Client: The target is vipericidin from Anolis: MERCWVSLLLLGSVSANVFLRDTPPLSYNKAQVAVVKQFNIEATPPNLYRLVSADPVPKWNPTSSDFQSFPLKIKETVCHGDPEKIKVDKCAFKANGITQTCTAGYQYKGGNPPKAQTFILCKKVK
The starting minibinder is: SLREELRRVIRRFARRNSPEVARIFERLIDAFFERFGDDEDDDDDEEEYTLAARSSDGNPDFTELARPLREALEKVARRQ

Predicted starting complex, target first:
């Protein structure tokens, strides 16, 4: 318990991800992968979540400085462990697994090296 | 309402820190509730939210705003 308190604060500040550190412009498909991975890293669920569905975004622009948002649905899989090492797209969905509805966000900042911001807000489905 | 509480947290952050980061989170909150928002009369007392945000340059303002927003989401969900 004590380690969880301190670890949460430290993990929140030191959770560096190679994809996020060197963030080239992300295609819509790559943005979906990135925000689901971000969810698993930050929420630390006992079962890793995988993308169920995301609507098409025909006007997605990977280099827009404007905030772009999109809805998506994620669901628990049978996989456990480190989201940095496990490819959740190969994980089977857990029977009666929890589903969450989410809004993700993306903003490309440019620069040298390029910078980007990713966001995800989710709510469990009742 | 939960949406109003989150906006209050965001506005308080913006007055002392980065208003640009605050506007980004406000747009995320608005996009979420415009799509899925219908929380006012739900008798379910346990709603669970997760908020995650990251900037590739490690800007601390994202963590500094994400934390109180996460806390507000959890607090309101437990009361409802």
């Amino acid at each position: 318990m004590e380690r969880c308190w301190v670890s949460l604060l430290l993990l929140g500040s030191v959770s560096a991800n190679v994809f996020l550190r060197d963030t080239p412009p992300l295609s819509y498909n790559k943005a979906q992968v990135a925000v689901v991975k971000q969810f698993n890293i930050e929420a630390t669920p006992p079962n890793l979540y995988r993308l169920v569905s995301a609507d098409p975004v025909p006007k997605w622009n990977p280099t827009s400085s404007d905030f772009q948002s999109f809805p998506l649905k994620i669901k628990e899989t049978v996989c456990h462990g480190d989201p940095e090492k496990i490819k959740v797209d190969k994980c089977a969905f857990k029977a009666n697994g929890i589903t969450q509805t989410c809004t993700a966000g993306y903003q490309y900042k440019g620069g040298n090296p390029p910078k980007a911001q990713t966001f995800i807000l989710c709510k469990k489905v009742k | 309402s939960l949406r109003e509480e989150l906006r209050r947290v965001i506005r308080r952050f913006a007055r002392r820190n980065s208003p640009e980061v605050a506007r980004i989170f406000e747009r995320l909150i608005d996009a979420f509730f415009e799509r899925f928002g219908d929380d006012e009369d739900d008798d379910d007392d346990e709603e669970e939210y997760t908020l995650a945000a990251r900037s590739s340059d490690g800007n601390p303002d994202f963590t500094e705003l994400a934390r109180p927003l996460r806390e507000a989401l959890e607090k309101v969900a437990r009361r409802q």

Consultant: Every structure and binding outcome here comes from prediction, and none from measurement.

Client: The first step changes Phe36 to Tyr in the binder's second helix. What happens?

Consultant: Computed binding goes up sharply. Both rings rest against target Thr101 and Cys102, but tyrosine also hydrogen-bonds to the backbone of Cys102. Its hydroxyl probably anchors the helix without sacrificing the ring's packing. This becomes the template, the best design so far, on which further replacements are made.

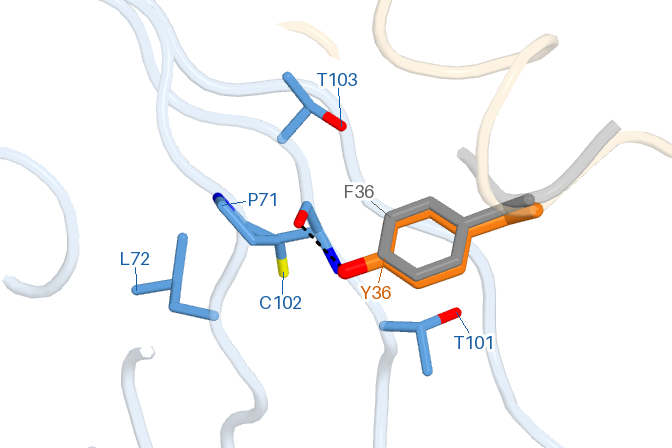
Phe36 to Tyr, with the old side chain gray, the new one orange, and target residues including Thr101 and Cys102 blue. In every panel, a dashed line is a polar contact in that particular model; only those that persist from model to model count as bonds in the text.

Client: What about Thr50 to Asp in the binder's strand, with Phe62 to Val in its fourth helix?

Consultant: The pair ranks far lower, so the template stays. Thr50 lies against target Phe39 and Ala43, and Phe62 against target Gln117 and Phe119, but the variant cannot be placed reliably. A short, charged aspartate may suit that nonpolar patch badly, though the two replacements are not separated here.

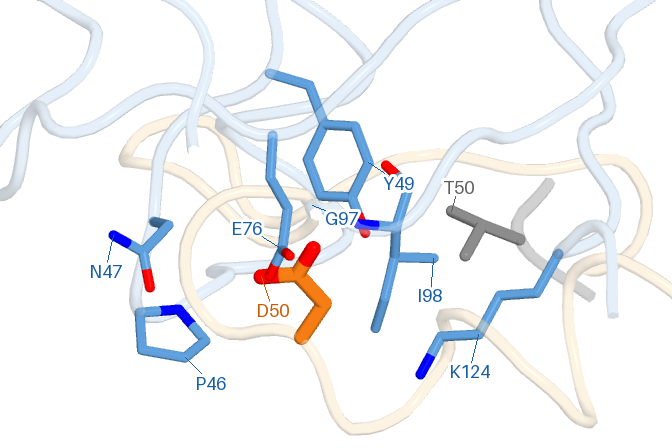
Thr50 to Asp, overlaid on the template's pose, with target Pro46, Asn47 and Lys124.

Client: And Phe32 to His, Thr50 to Lys, Ala52 to Phe and Phe62 to Val?

Consultant: These come out ahead in the prediction, and all four enter the template. On the strand, Phe52 reaches target Phe39, Ala43 and Ile120, plausibly covering nonpolar surface that alanine cannot, while Lys50 keeps threonine's contacts. In the second helix, His32 touches less than phenylalanine but hydrogen-bonds to target Thr103. Val62 only grazes target Gln117 and Phe119. No single replacement can take the credit.

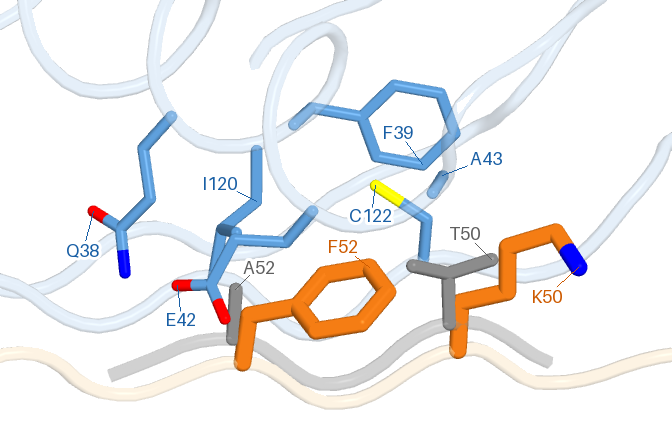
Ala52 to Phe and Thr50 to Lys, with target Phe39, Glu42, Ala43 and Ile120.

Client: How do Phe52 to His and Ala53 to Gln fare in the strand?

Consultant: They make a much poorer predicted binder and are dropped. No dependable binding arrangement emerges. In the template, Phe52 covers the patch around target Phe39 and Ala53 meets target Phe119, so polar side chains may be costly to bury at either site.

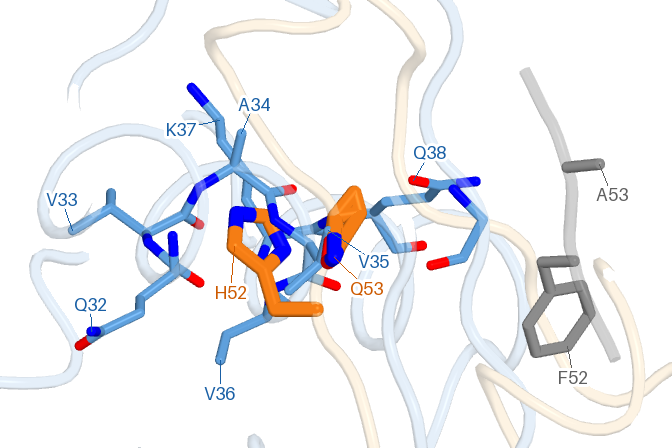
Phe52 to His and Ala53 to Gln, overlaid on the template's pose, with target Gln38 and Phe119.

Client: What does Leu28 to Phe do in the second helix?

Consultant: Computed binding holds level, and leucine stays. The ring keeps leucine's contacts with target Phe67, Thr103, Phe119 and Leu121 and adds Ala104 and Ile120, while binder Glu47 and Asp57 lose polar links. There seems to be room for more bulk, but no net reward.

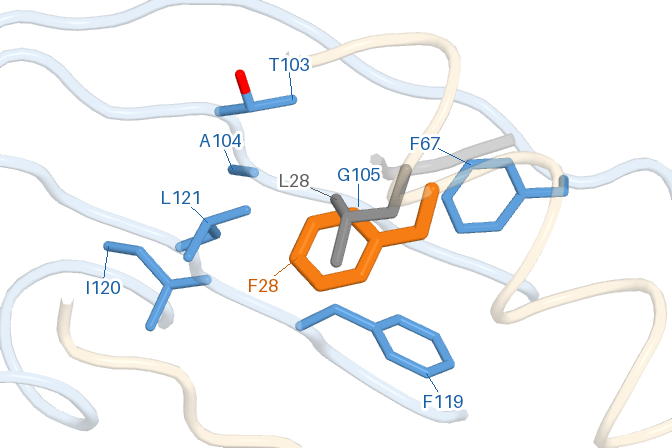
Leu28 to Phe among target Phe67, Thr103, Phe119 and Leu121.

Client: And Glu48 to Asp in the strand?

Consultant: It ranks about the same and is not adopted. The shorter side chain loses its packing and salt bridge with target Lys124, but the backbone hydrogen bond to that residue survives. The side-chain contact therefore looks dispensable.

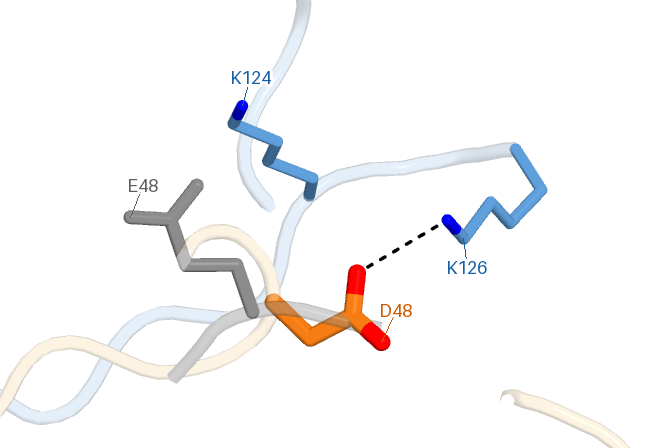
Glu48 to Asp beside target Lys124 and Lys126.

Client: Next come Glu20 to Asp, Glu46 to Thr, Glu47 to Phe and Tyr49 to Lys. What follows?

Consultant: Computed binding goes down steeply, so the template stands. Binder positions 20 in the second helix, 46 in a loop and 47 in the strand lose their salt bridges to target Lys109, Lys126 and Lys123, respectively. The binder's new Lys49 also sits against target Lys123. A poorer charge match to these lysines is plausible, without identifying one culprit.

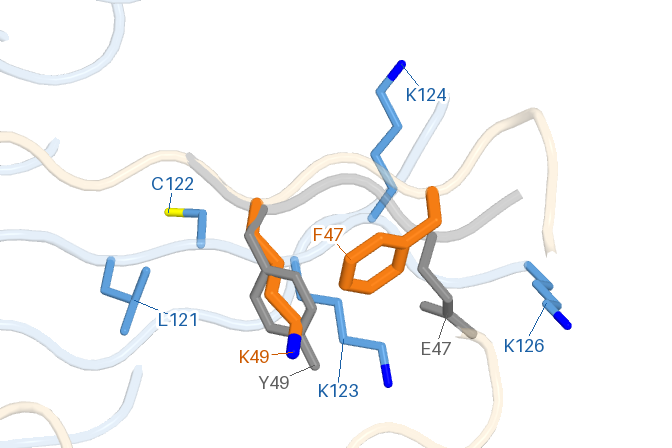
Tyr49 to Lys and Glu47 to Phe, with target Lys123, Lys124 and Lys126.

Client: What of Phe25 to Asp, Arg27 to Val, Tyr36 to Trp and Ala53 to Ser?

Consultant: This set falls far behind in the prediction and is discarded. Its placement is uncertain, so only the old contacts offer clues. Binder Phe25 and Ala53 both touch target Phe119, an unlikely partner for charged or polar groups. Arg27 leans on target Phe67, and tryptophan lacks the hydroxyl of Tyr36. Any of these could matter.

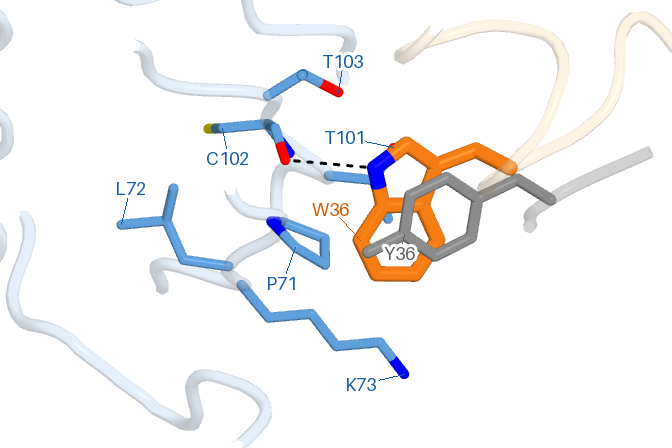
Tyr36 to Trp with target Pro71, Thr101 and Cys102.

Client: Suppose Asp39 to Phe and Asp43 to Thr in the third helix accompany Tyr49 to Lys and Ala53 to Gly?

Consultant: That design ranks much lower and is set aside, with no trustworthy model of its interface. Neither aspartate has a steady target partner, whereas Tyr49 meets target Lys123 and Ala53 meets target Phe119. Suspicion falls on the strand, which glycine could loosen, but the helix replacements are not cleared.

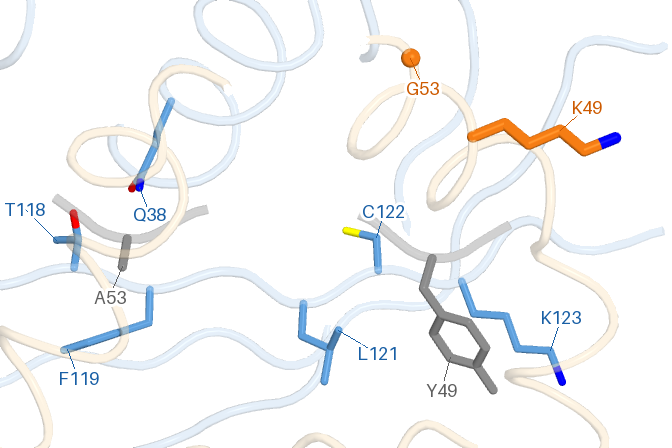
Ala53 to Gly and Tyr49 to Lys, overlaid on the template's pose, with target Phe119 and Lys123.

Client: How about Leu51 to Ala with Phe52 to Trp, in the middle of the strand?

Consultant: They are predicted to destabilize the complex greatly, and neither is kept. The binder finds no convincing position. Alanine may leave a gap where leucine meets target Leu121, and tryptophan may be too bulky for phenylalanine's place by target Phe39 and Ile120.

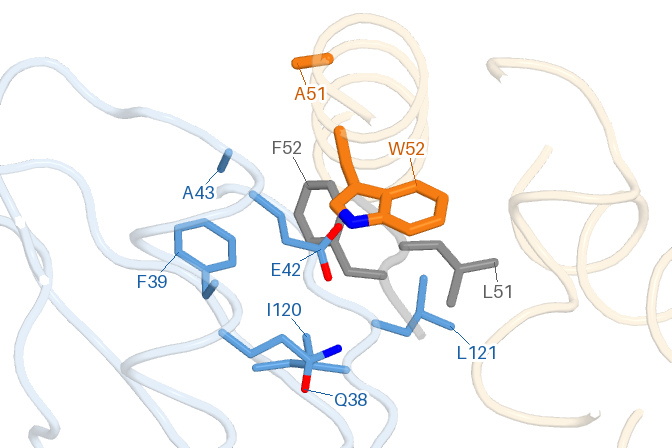
Phe52 to Trp and Leu51 to Ala, overlaid on the template's pose, with target Phe39, Ile120 and Leu121.

Client: And Arg27 to Lys in the second helix?

Consultant: Predicted binding is essentially unchanged, so arginine remains. Either long side chain can lie against target Phe67. A salt bridge appears between binder Asp44 and target Lys126, without evident benefit.

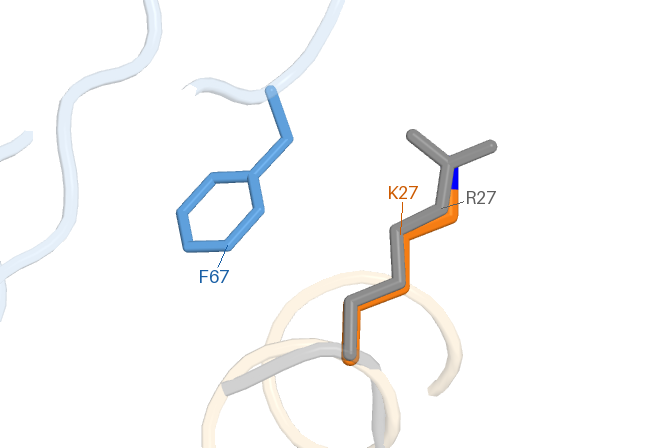
Arg27 to Lys beside target Phe67.

Client: What happens with Tyr49 to Gly alone?

Consultant: It is a far poorer predicted binder, and tyrosine stays. The ring normally lies along target Lys123; without it, the complex cannot be modelled with confidence. Glycine both removes that packing and makes the strand more flexible, and either effect could explain the loss.

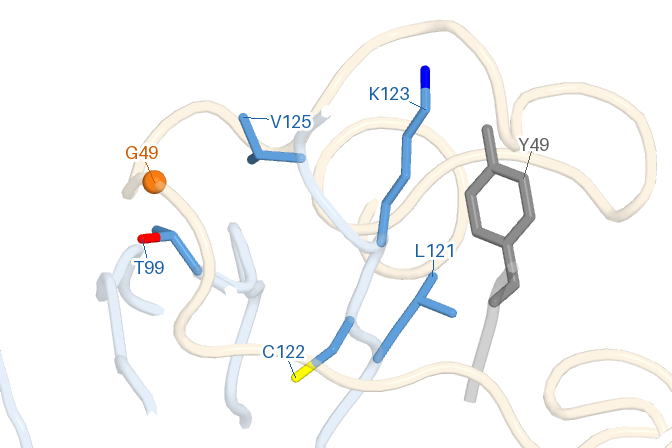
Tyr49 to Gly, overlaid on the template's pose, with target Leu121, Lys123 and Val125.

Client: How does a step with Lys50 to Leu and Arg54 to Pro, both in the strand, turn out?

Consultant: It comes out far behind in the prediction, leaving the template unchanged. Leu50 keeps contact with target Phe39 but not Ala43. Pro54 touches target Gln117, Thr118 and Phe119, yet loses arginine's backbone hydrogen bond to Thr118. The binder shifts, and its Ser56 loses backbone pairing with target Ala116. Proline has no amide hydrogen to donate and probably unzips this end of the strand, though leucine may contribute too.

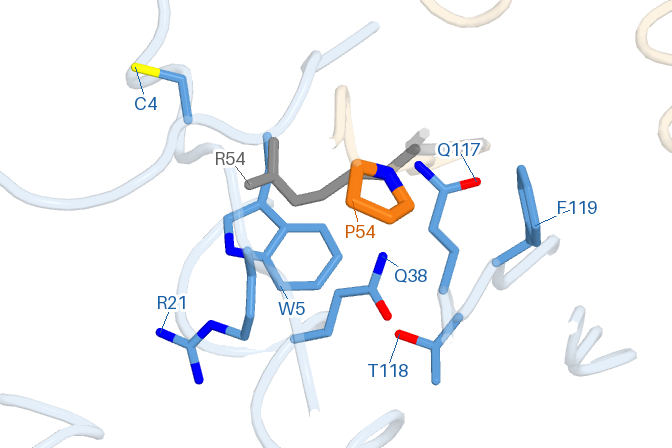
Arg54 to Pro with target Gln117, Thr118 and Phe119.

Client: What about Glu47 to Val and Arg54 to Lys, at opposite ends of the strand?

Consultant: Together they are predicted to stabilize the complex, and they join the template. Val47 trades a salt bridge with target Lys123 for nonpolar contact with target Val125, and binder Glu46 gains a backbone hydrogen bond to target Lys126. Lys54 loses arginine's contact with target Phe19 but stays paired with target Thr118. Valine favors strands and may help extend the pairing, though its effect is not isolated.

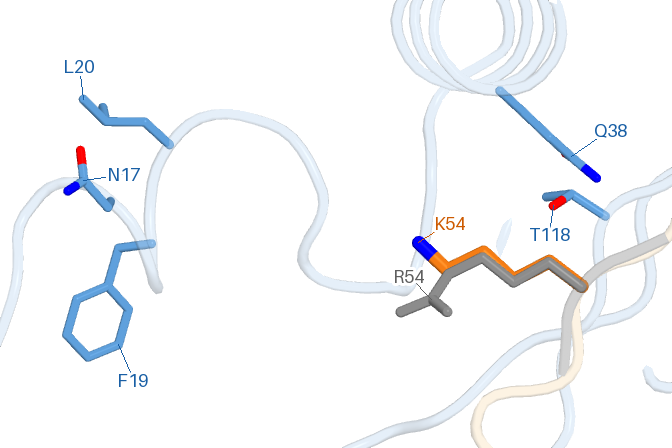
Arg54 to Lys with target Phe19, Gln38 and Thr118.

Client: And Arg27 to Gln, Leu28 to Ile, Ile29 to His and Arg35 to His, all in the second helix?

Consultant: Computed binding goes down heavily, and none is retained. Gln27 still meets target Phe67, Ile28 keeps leucine's partners, and position 29 only brushes target Leu121 either way. His35 stays against target Pro71 but loses arginine's salt bridge to target Asp55, and binder Glu20 parts from target Lys109, although polar links form elsewhere. The lost bridges or a less stable helix could be responsible; the contacts do not settle it.

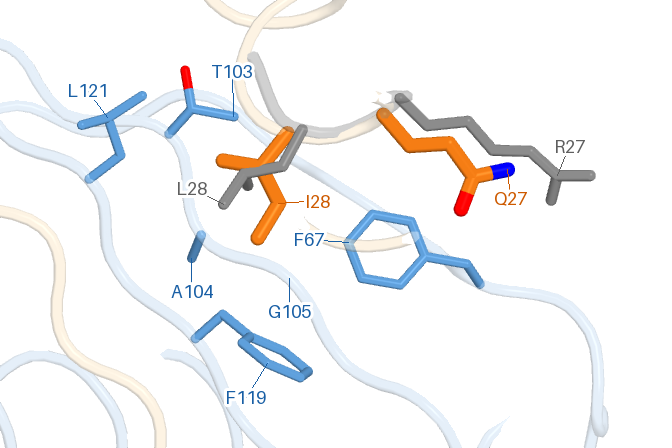
Leu28 to Ile and Arg27 to Gln, with target Phe67, Thr103, Phe119 and Leu121.

Client: What comes of Ala31 to Thr, Phe52 to Leu, Lys54 to Arg and Val62 to Leu?

Consultant: The combination ranks much lower, so the template holds. In the helices, Thr31 settles against target Thr103 and Leu62 reaches target Phe119, while the strand's Arg54 forms a salt bridge with target Glu42. However, Leu52 misses target Ala43, which phenylalanine touches, and binder Lys50 loses it too. Uncovering that patch may outweigh the added contacts, but the four replacements cannot be told apart.

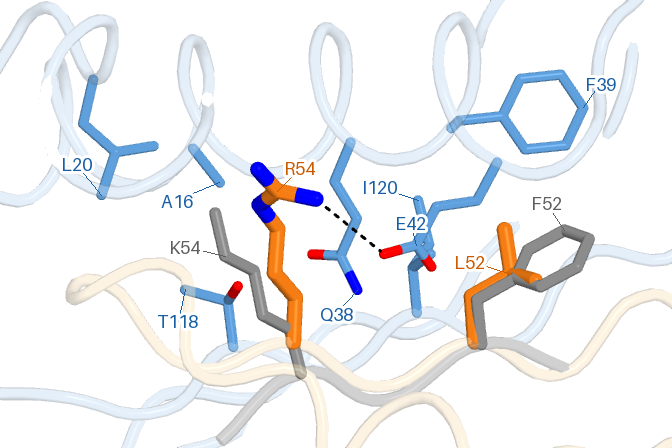
Phe52 to Leu and Lys54 to Arg, with target Gln38, Phe39, Glu42 and Ile120.

Client: What does Ile24 to Pro do in the second helix?

Consultant: It gives a poorer predicted binder, and isoleucine stays. Proline still touches target Phe67 and Phe119, while further along the helix Leu28 gains contacts and Tyr36 loses its packing against target Cys102. Proline interrupts a helix's hydrogen bonding, so backbone strain is a likelier cause than lost contact at position 24.

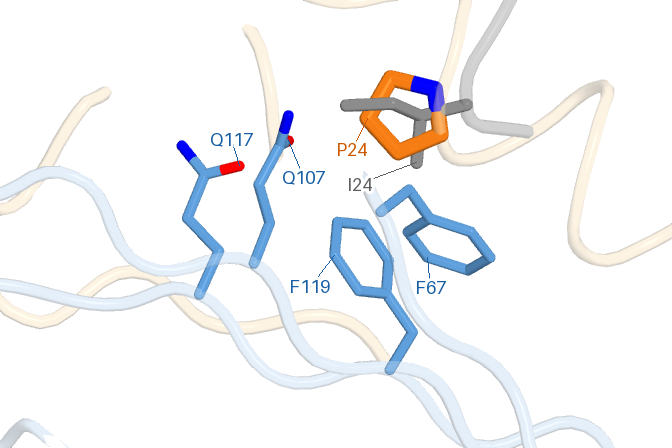
Ile24 to Pro beside target Phe67 and Phe119.

Client: And Ile24 to Pro together with Ala53 to Val in the strand?

Consultant: This also falls behind the template in the prediction and is dropped. Both positions keep their partners, with Val53 against target Phe119. Binder Tyr36 again loses packing against target Cys102, and binder Glu20 loses its salt bridge to target Lys109. The outcome resembles that of proline alone, suggesting that valine neither rescues the design nor adds much harm.

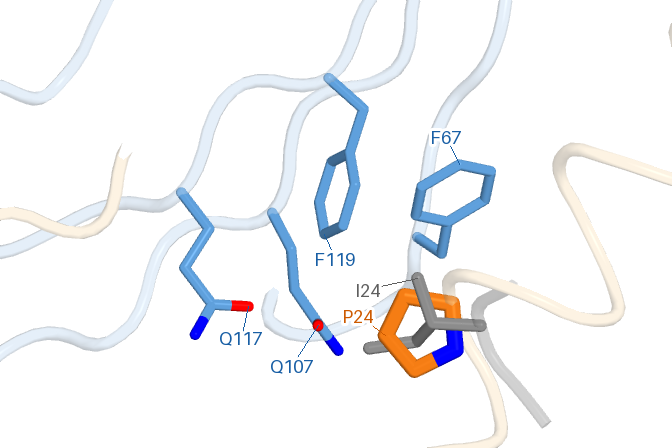
Ile24 to Pro with target Phe67, Gln107, Gln117 and Phe119.

Client: How about Asp45 to Glu, in the loop before the strand?

Consultant: Computed binding stays about where it is, and aspartate remains. Both acids rest against target Val125, so the extra length seems to offer nothing.

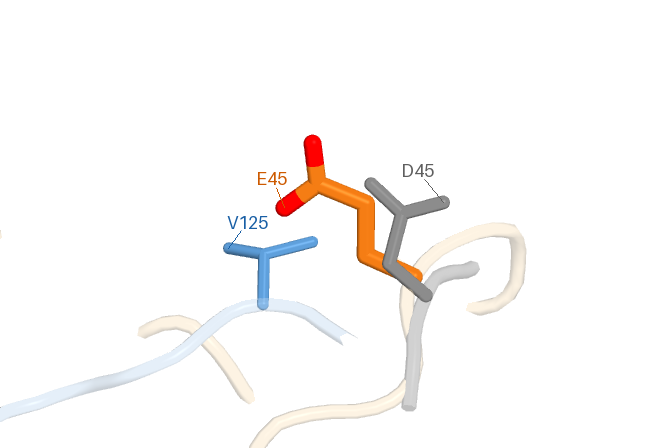
Asp45 to Glu beside target Val125.

Client: Which design is best overall, and what does this target want from a binder?

Consultant: The best is the current template, which ranks far higher than the start. It carries Phe32 to His, Phe36 to Tyr, Glu47 to Val, Thr50 to Lys, Ala52 to Phe, Arg54 to Lys and Phe62 to Val: SLREELRRVIRRFARRNSPEVARIFERLIDAHFERYGDDEDDDDDEVEYKLFAKSSDGNPDVTELARPLREALEKVARRQ

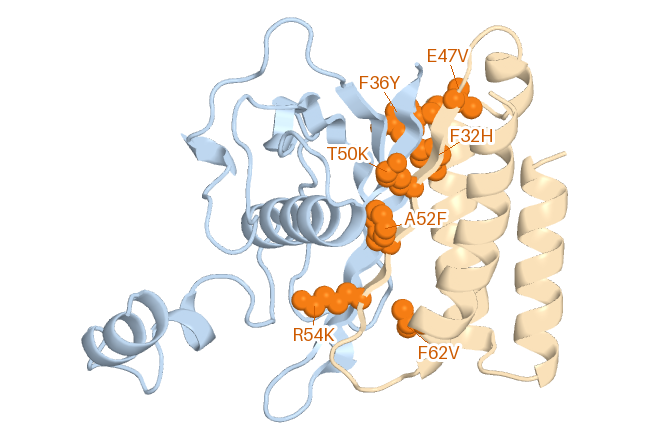
The final complex, with the target pale blue, the binder pale orange, and side chains that differ from the start as orange spheres.

The predictions favor a binder whose backbone, at the even positions from 46 to 56, pairs with the target's from Lys126 back to Ala116. Along that stretch, they favor Phe52 over target Phe39, Ala43 and Ile120, Tyr49 along target Lys123, and nonpolar side chains at 47, 51 and 53 facing target Val125, Leu121 and Phe119. Of these positions, only 49 is tested alone.

On the second helix, they favor nonpolar residues at 24, 25 and 28 around target Phe67 and Phe119, and above all Tyr36, whose hydrogen bond to target Cys102 accompanies the only gain from a single replacement. Binder Glu20 and Arg35 complement target Lys109 and Asp55, though their separate worth is unknown.

Conservative replacements at binder positions 27, 45 and 48 make little predicted difference, as does phenylalanine at 28. The predictions disfavor glycine at 49 and proline at 24. Less certainly, because the evidence comes from combined replacements, they also disfavor proline at 54, glycine at 53, aspartate at 25 or 50, polar side chains at 53, and histidine, leucine or tryptophan in place of Phe52.